Mutating a nanobody against a bacterial Rieske protein

The target is a bacterial Rieske (2Fe-2S) protein: MTELPVRTFRAVEPIADDTVVPYYFSDRKIRVSIARVGGRLYAFDDLCTCGDQSCPLSGGLLTGRTVMCQCHGSRYDVTNGAVVNGPAVKPLKVYEVQDRDSEIAIRL

The starting nanobody, numbered sequentially along its chain: QWQLVESGGGLVQAGGSLRLSCTASGFTVGGNFMGWYRQTAGNEREWVAFINRDGDADYADSVKGRFTISRDNAKNTVYLQMNSLKPEDTAVYYCAAAVLISRRDGRYKSYWGQGTPVTVSS

Modelled complex:
């Protein structure tokens, strides 16, 4: 089985600690948020899984490793995508991500 | 310059009440996600309550039924009414907002107040 290639791209600015920044990948038609927590990057789908498809998690509040969706207050652990509290019940899809020489490497 | 300023904290006996205020400048509290968090020394910030763009509110289980969040758009202020206070409610309380800063890019920025300390004595 062939592993999907890692994609690299250059962020306009470095992703600051305790922030969530969205990126759109037009070839895959997905919006992925990347957060920095404790110096480490974590990537996850920007869309909240609460059933409202207009809820970007990059527009929520990050505290520690937990992001709260601004629509209905669902919270997720960004390190693994697990639901911390509802109303969402479905976890986020997460992606492997890391810093590489002023670029971001992500496996979509 | 965009900021949030909390007020209304203080010392209160268990069973008592306090109302915290959070006043925004540079952006409106209406139409934005606003939340209250609290922090004790040596611990991470804990979510307490939020009010979303549509005015829907929710609360952490530990405060549900005792705390009420509300918004006054004319005063550009969000409130946290805290009733039936317990010693475990002792913390520094922070107001936060997630504000849309670029409609084109769909980008938001988080703003936090300086905090207002609340002490509940037994």
């Amino acid at each position: 089985m062939t592993e999907l290639p890692v994609r690299t791209f250059r962020a306009v600015e470095p992703i600051a600690d305790d922030t969530v920044v969205p990126y759109y990948f037009s070839d895959r038609k997905i919006r992925v948020s990347i957060a920095r927590v404790g110096g480490r990057l974590y990537a996850f789908d920007d869309l909240c899984t609460c059933g409202d498809q207009s809820c970007p998690l990059s527009g929520g509040l990050l505290t520690g490793r937990t992001v709260m969706c601004q629509c209905h207050g669902s919270r997720y652990d960004v390190t693994n995508g697990a639901v911390v509290n509802g109303p969402a019940v479905k976890p986020l899809k997460v992606y492997e991500v890391q810093d590489r020489d002023s670029e971001i490497a992500i496996r979509l | 310059q965009w900021q949030l300023v909390e007020s209304g904290g203080g010392l209160v006996q268990a069973g008592g009440s306090l109302r915290l205020s959070c006043t925004a400048s540079g952006f409106t509290v209406g139409g934005n996600f606003m939340g209250w968090y609290r922090q004790t020394a040596g611990n991470e910030r804990e979510w307490v309550a939020f009010i979303n763009r549509d005015g829907d509110a929710d609360y952490a289980d530990s405060v549900k039924g005792r705390f009420t969040i509300s918004r006054d758009n004319a005063k550009n202020t969000v409130y946290l009414q805290m009733n039936s206070l317990k010693p475990e409610d002792t913390a520094v309380y922070y107001c936060a907002a997630a504000v849309l800063i670029s409609r084109r890019d769909g980008r938001y920025k988080s703003y936090w107040g300086q905090g207002t300390p609340v002490t509940v004595s037994s």

Every structure and outcome here is computed rather than measured, with each effect judged at the predicted binding interface.

1. Y108H replaces a tyrosine in the binder's CDR3 that lies against target S58, G59 and Q70. Might this variant be expected to bind more poorly? Prediction: No, it should bind better, and it becomes the parent, the design that further mutations build on. The pose shifts, and H108 pairs backbone to backbone with target V20 and hydrogen bonds to the backbone of target S58. Binder R107 also reaches the backbone of target E13. The smaller, polar ring probably lets the loop settle against the target strand.

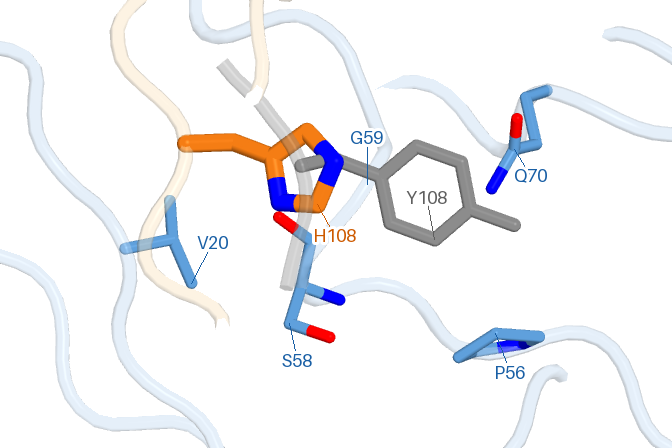
Y108H beside target V20, S58, G59 and Q70, with the old side chain gray, the new one orange and target residues blue. Only one of the repeated predictions is pictured each time, with dashes for its possible hydrogen bonds; some don't hold up in repeat predictions, and the text doesn't count them.

2. A98L changes a CDR3 alanine that rests on target L61. Is this variant predicted to bind better or worse than the parent? Prediction: Far worse, so the alanine stays. The leucine touches target G59 and G60 as well as L61, while binder H108 loses its packing against target S58. There may be too little room for a large side chain here without disturbing its neighbours.

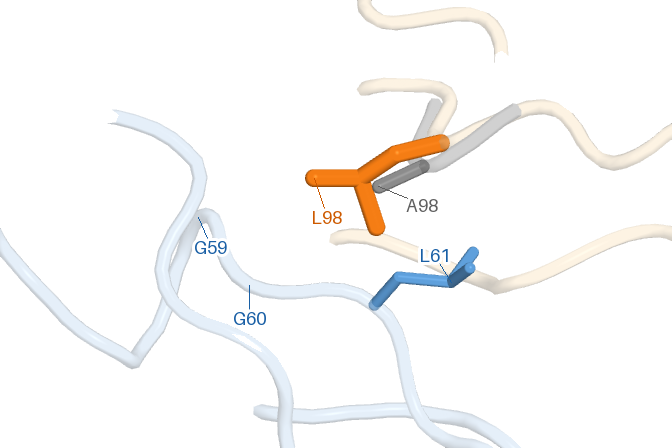
A98L with target G59, G60 and L61.

3. R107S removes a CDR3 arginine that hydrogen bonds to the backbone of target E13 and P14 and lies along E13, T19 and V21. Would that hurt how the binder sticks? Prediction: No, likely no real effect, and the parent is kept. The serine retains only the contact with target V21, which suggests that the arginine's contacts are worth less than they appear.

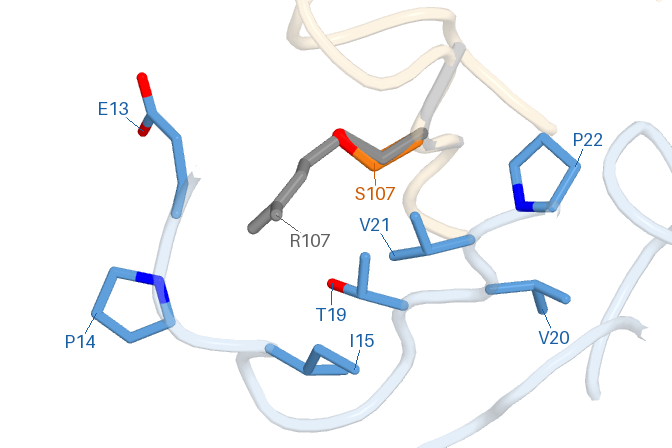
R107S with target E13, P14, T19 and V21.

4. G106Y puts a ring on a CDR3 glycine that only grazes target V20 and P22. Should we expect poorer binding? Prediction: No, binding should be similar, and the mutation is not carried forward. The tyrosine leans on target P22, and binder F50 picks up target G73. This position seems to have room for bulk but little to gain from it.

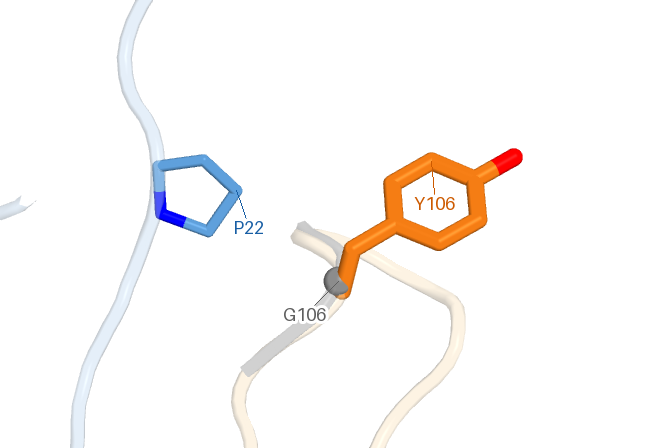
G106Y next to target P22.

5. R107F puts phenylalanine in place of the binder arginine that bonds to the backbone of target E13 and P14. If we were ordering this variant, should we expect better or worse binding? Prediction: Much worse, and the parent stands. No reliable pose emerges, so there are no new contacts to interpret. Since serine is tolerated, the trouble probably lies in adding a rigid, hydrophobic ring more than in losing the arginine.

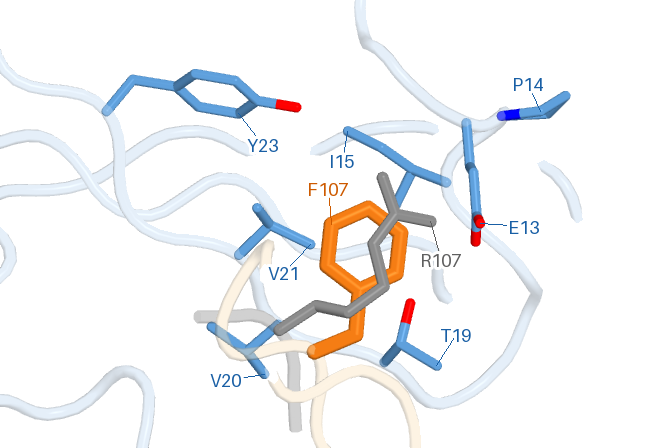
R107F among target E13, P14, I15, T19 and V21.

6. G106S/R107W/H108N rewrites a stretch of CDR3 in which the glycine sits near target P22, the arginine bonds to target E13 and P14, and the histidine bonds to target V20 and S58. Would this weaken the binder's hold? Prediction: Yes, it is predicted to hurt badly, and none of it is kept. The variant cannot be placed on the target with confidence. Tryptophan is a plausible culprit given step 5, but the mutations are not separated.

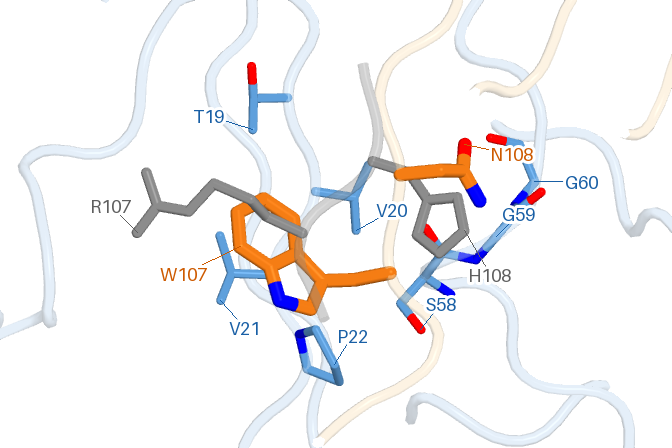
R107W and H108N, with the variant laid onto the parent's pose, near target T19, V20, V21 and S58.

7. A98S/G106S/S110T alters the binder alanine on target L61, the glycine near target P22, and a serine that hydrogen bonds to the backbone of target D18 and L62. Might this variant bind more poorly? Prediction: No, it should bind better, and it becomes the parent. S98 hydrogen bonds to the backbone of target G59 and G60, S106 meets target P22, and T110 keeps the old serine's contacts. Binder F33 gains target G60, M68 and C69, though binder Y37, A96 and W112 lose some packing. A small hydroxyl at 98 may satisfy backbone groups that leucine could only crowd, but no single mutation can take the credit.

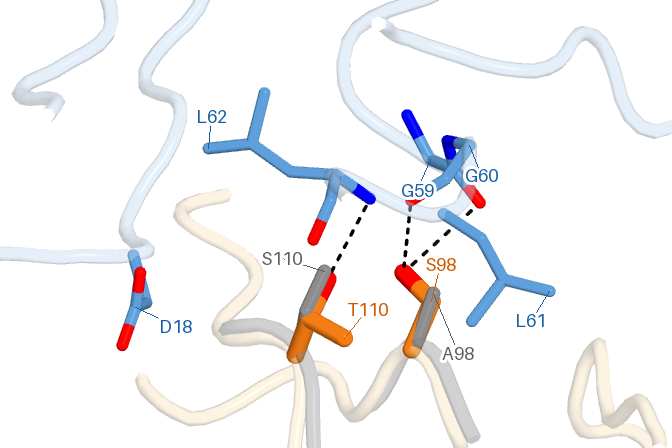
S110T and A98S with target D18, G59, G60, L61 and L62.

8. F33R/G35H/R104S replaces the CDR1 phenylalanine that covers target G60, L61, M68, C69 and Q70, a glycine at the fringe of target L61, and an arginine on target V12. Does predicted binding rise or fall? Prediction: It falls, so the parent stays. R33 bonds to the backbone of target C69 and Q70, H35 takes up target L61 and M68, and S104 has no lasting contact. Binder R53 loses its bond to target G59, and binder F50 leaves target H72 and G73. The new polar bonds apparently do not repay these losses, though the blame may be shared.

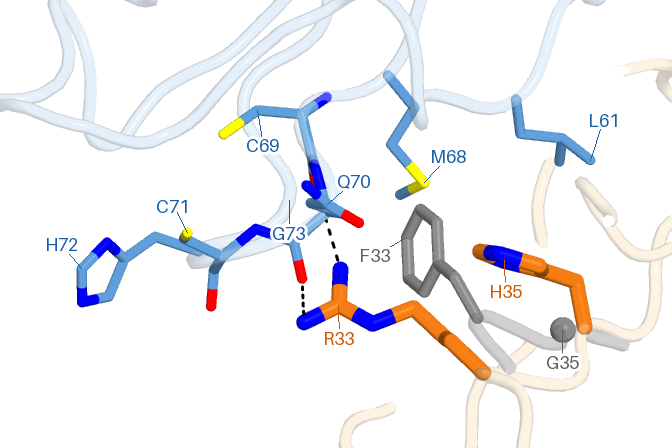
F33R and G35H with target L61, M68, C69 and Q70.

9. S102N changes a CDR3 serine that makes no consistent contact with the target. Would it hurt binding? Prediction: No, probably no real effect, and the serine is retained. The asparagine hydrogen bonds to target E13, which also forms a salt bridge with binder R107. Such polar contacts may do little more than replace interactions with water.

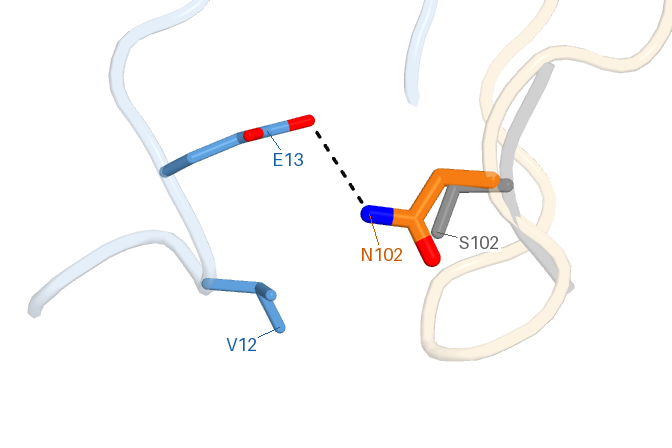
S102N near target V12 and E13.

10. R107Y exchanges the binder arginine lying across target E13, T19 and V21 for tyrosine. Is poorer binding to be expected? Prediction: Yes, far poorer binding is expected, and the arginine stays. As with phenylalanine, the modelled complex has no trustworthy pose. Adding a hydroxyl does not seem to make an aromatic ring acceptable here.

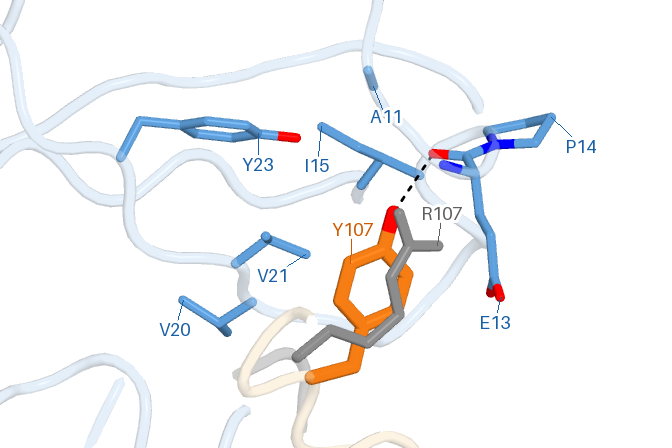
R107Y among target E13, P14, I15 and V21.

11. A97Y/R104V/R107I changes a binder alanine that just brushes target L61, the arginine on target V12, and the arginine bonded to target E13 and P14. Should this bind better or worse than the parent? Prediction: Far worse, and it is set aside. The pose is too uncertain for contacts to explain the drop. A branched, hydrophobic residue at 107 may be as unwelcome as a ring, but the other mutations could also be responsible.

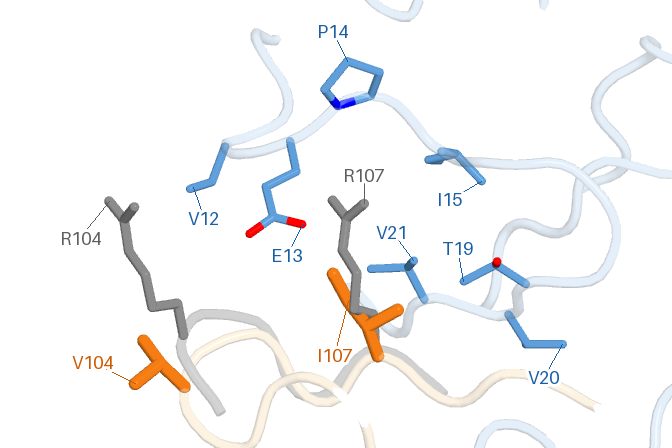
R107I and R104V with target V12, E13, P14 and V21.

12. R104Y changes only the CDR3 arginine that rests against target V12. Would that loosen the binder's grip? Prediction: Yes, it is predicted to hurt, and the parent is unchanged. The tyrosine finds no stable partner, and binder R53 loses its hydrogen bond to the backbone of target G59. Perhaps an aliphatic chain can lie against the valine in a way that the flat ring cannot.

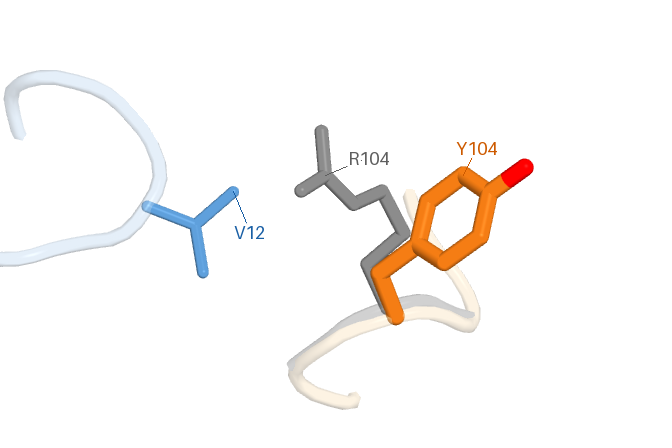
R104Y with target V12.

13. F33L/R53K/D105Y replaces the binder phenylalanine over target L61 and M68, a CDR2 arginine that hydrogen bonds to target G59 and Q70, and an aspartate against target V12 and V21. Might we expect weaker binding? Prediction: Yes, much weaker, so the parent remains. L33 keeps most of the ring's contacts but gives up target C69, K53 makes no steady contact, and Y105 holds only target V12. Losing the arginine's hydrogen bonds is a likely contributor, although this step does not isolate it.

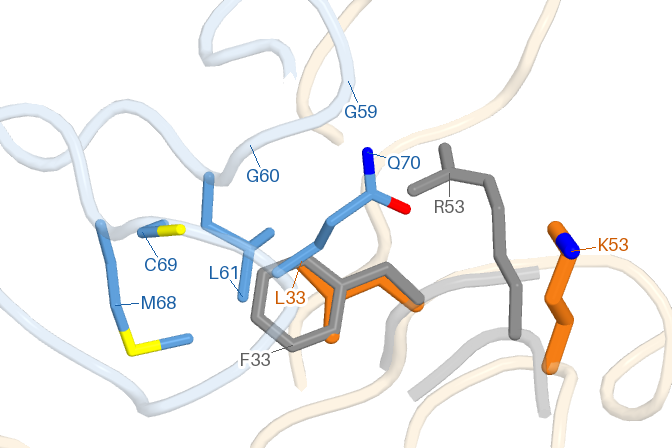
F33L and R53K with target G59, L61, M68, C69 and Q70.

14. F50Y adds a hydroxyl to the CDR2 ring that sits on target H72 and G73. Is the modelled binding better or worse for it? Prediction: Worse, and phenylalanine is kept. The tyrosine preserves those contacts, adds target M68 and hydrogen bonds to the backbone of target H72, so the contacts do not explain the result. One possibility is that taking the hydroxyl out of water costs more than its bond returns.

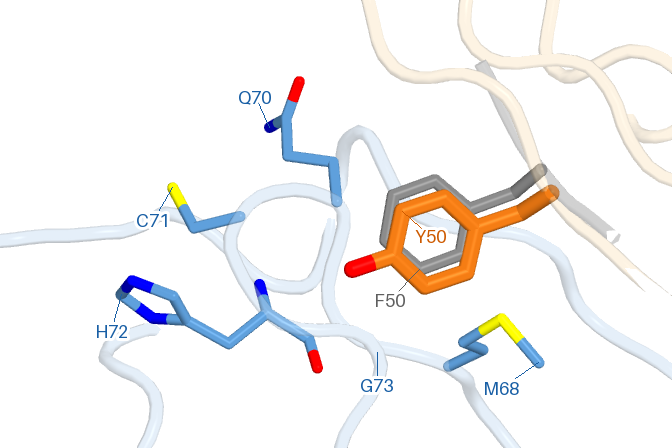
F50Y with target M68, H72 and G73.

15. F33Y makes the same addition to the CDR1 ring that spans target G60, L61, M68, C69 and Q70. Would it hurt how the binder sticks? Prediction: Yes, a large loss is predicted, and the parent stands. The tyrosine touches only target Q70, binder F50 comes away from target H72 and G73, and binder R53 loses its bond to target G59. This largely hydrophobic patch seems unable to take the hydroxyl without rearranging the interface.

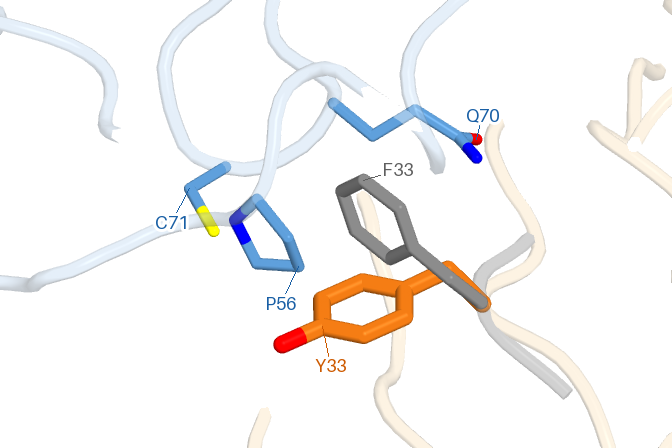
F33Y, with the parent laid onto the new pose, near target P56, Q70 and C71.

16. A96T/R104I/S106L changes a binder alanine at the edge of target L61, the arginine on target V12 and the serine on target P22. Might this variant be expected to bind less well? Prediction: No, binding should be similar, and the mutations are not adopted. Each new side chain packs against the same target neighbour, binder Y37 gains a hydrogen bond to target T63, and binder D105 loses target V12. These positions may simply be tolerant, or small effects may cancel.

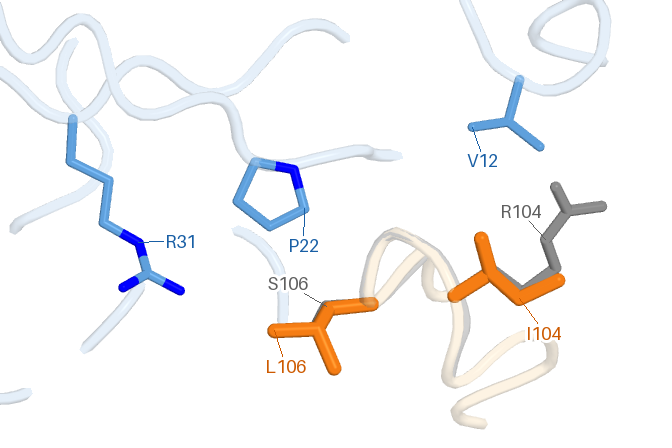
S106L and R104I with target V12, P22 and R31.

17. F33H/M34Y/R104L replaces the binder phenylalanine over target L61 and M68, a methionine that scarcely reaches target L61, and the arginine on target V12. Should we expect better or worse binding than the parent's? Prediction: Far worse, and the parent is retained. H33 hydrogen bonds to target Q70 but leaves the hydrophobic patch, while Y34 and L104 hardly touch the target. Binder R53 again loses its bond to target G59. The resemblance to step 15 points toward position 33, without clearing the other mutations.

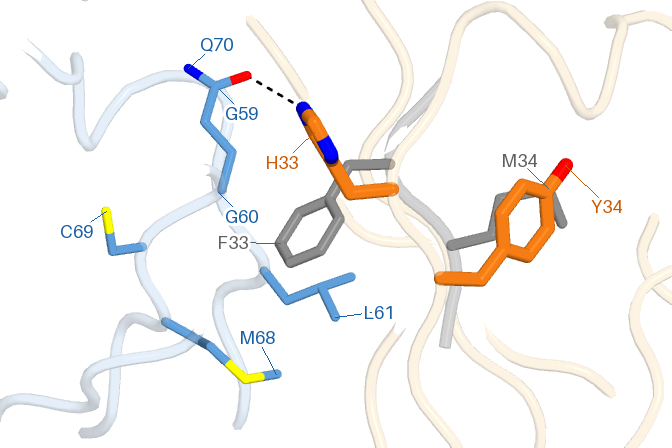
F33H and M34Y with target G60, L61, M68 and Q70.

The best design is the one from step 7, carrying A98S/G106S/Y108H/S110T. It is predicted to bind far better than the starting nanobody, and its interface is modelled with confidence.

Its sequence is: QWQLVESGGGLVQAGGSLRLSCTASGFTVGGNFMGWYRQTAGNEREWVAFINRDGDADYADSVKGRFTISRDNAKNTVYLQMNSLKPEDTAVYYCAASVLISRRDSRHKTYWGQGTPVTVSS

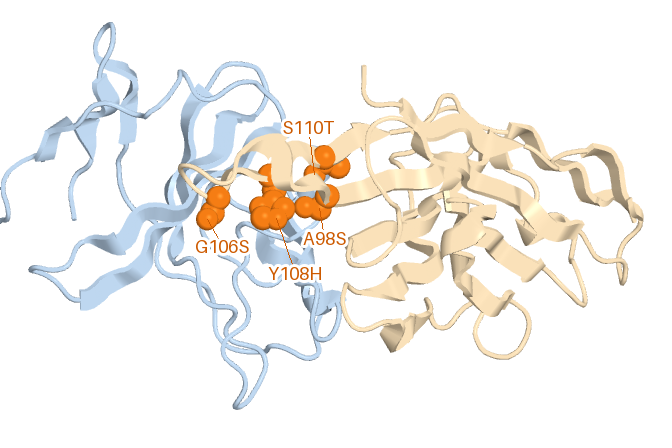
The whole final complex, with the target pale blue, the binder pale orange and the side chains that differ from the start as orange spheres.

What, then, does this target want from a binder? The predictions favor a CDR3 that lies along the target backbone, with binder H108 and T110 pairing with target V20 and D18. Histidine is preferred to tyrosine at 108. Position 98 appears to need a small side chain, and serine there can bond to target G59 and G60. Beside this loop, the predictions favor phenylalanine at binder 33, over target L61 and M68, and at 50, over target H72 and G73. They also support keeping binder R53, since every modelled pose that loses its bond to target G59 fares worse, although it is never mutated alone.

The predictions argue against tyrosine at binder 33, 50 or 104, leucine at 98, aromatic rings at 107, and probably other polar residues at 33. Binder 102 and 106 look more forgiving, and 107 accepts serine as well as arginine. Extra contacts alone are a poor guide, because several variants gain them with no improvement in predicted binding.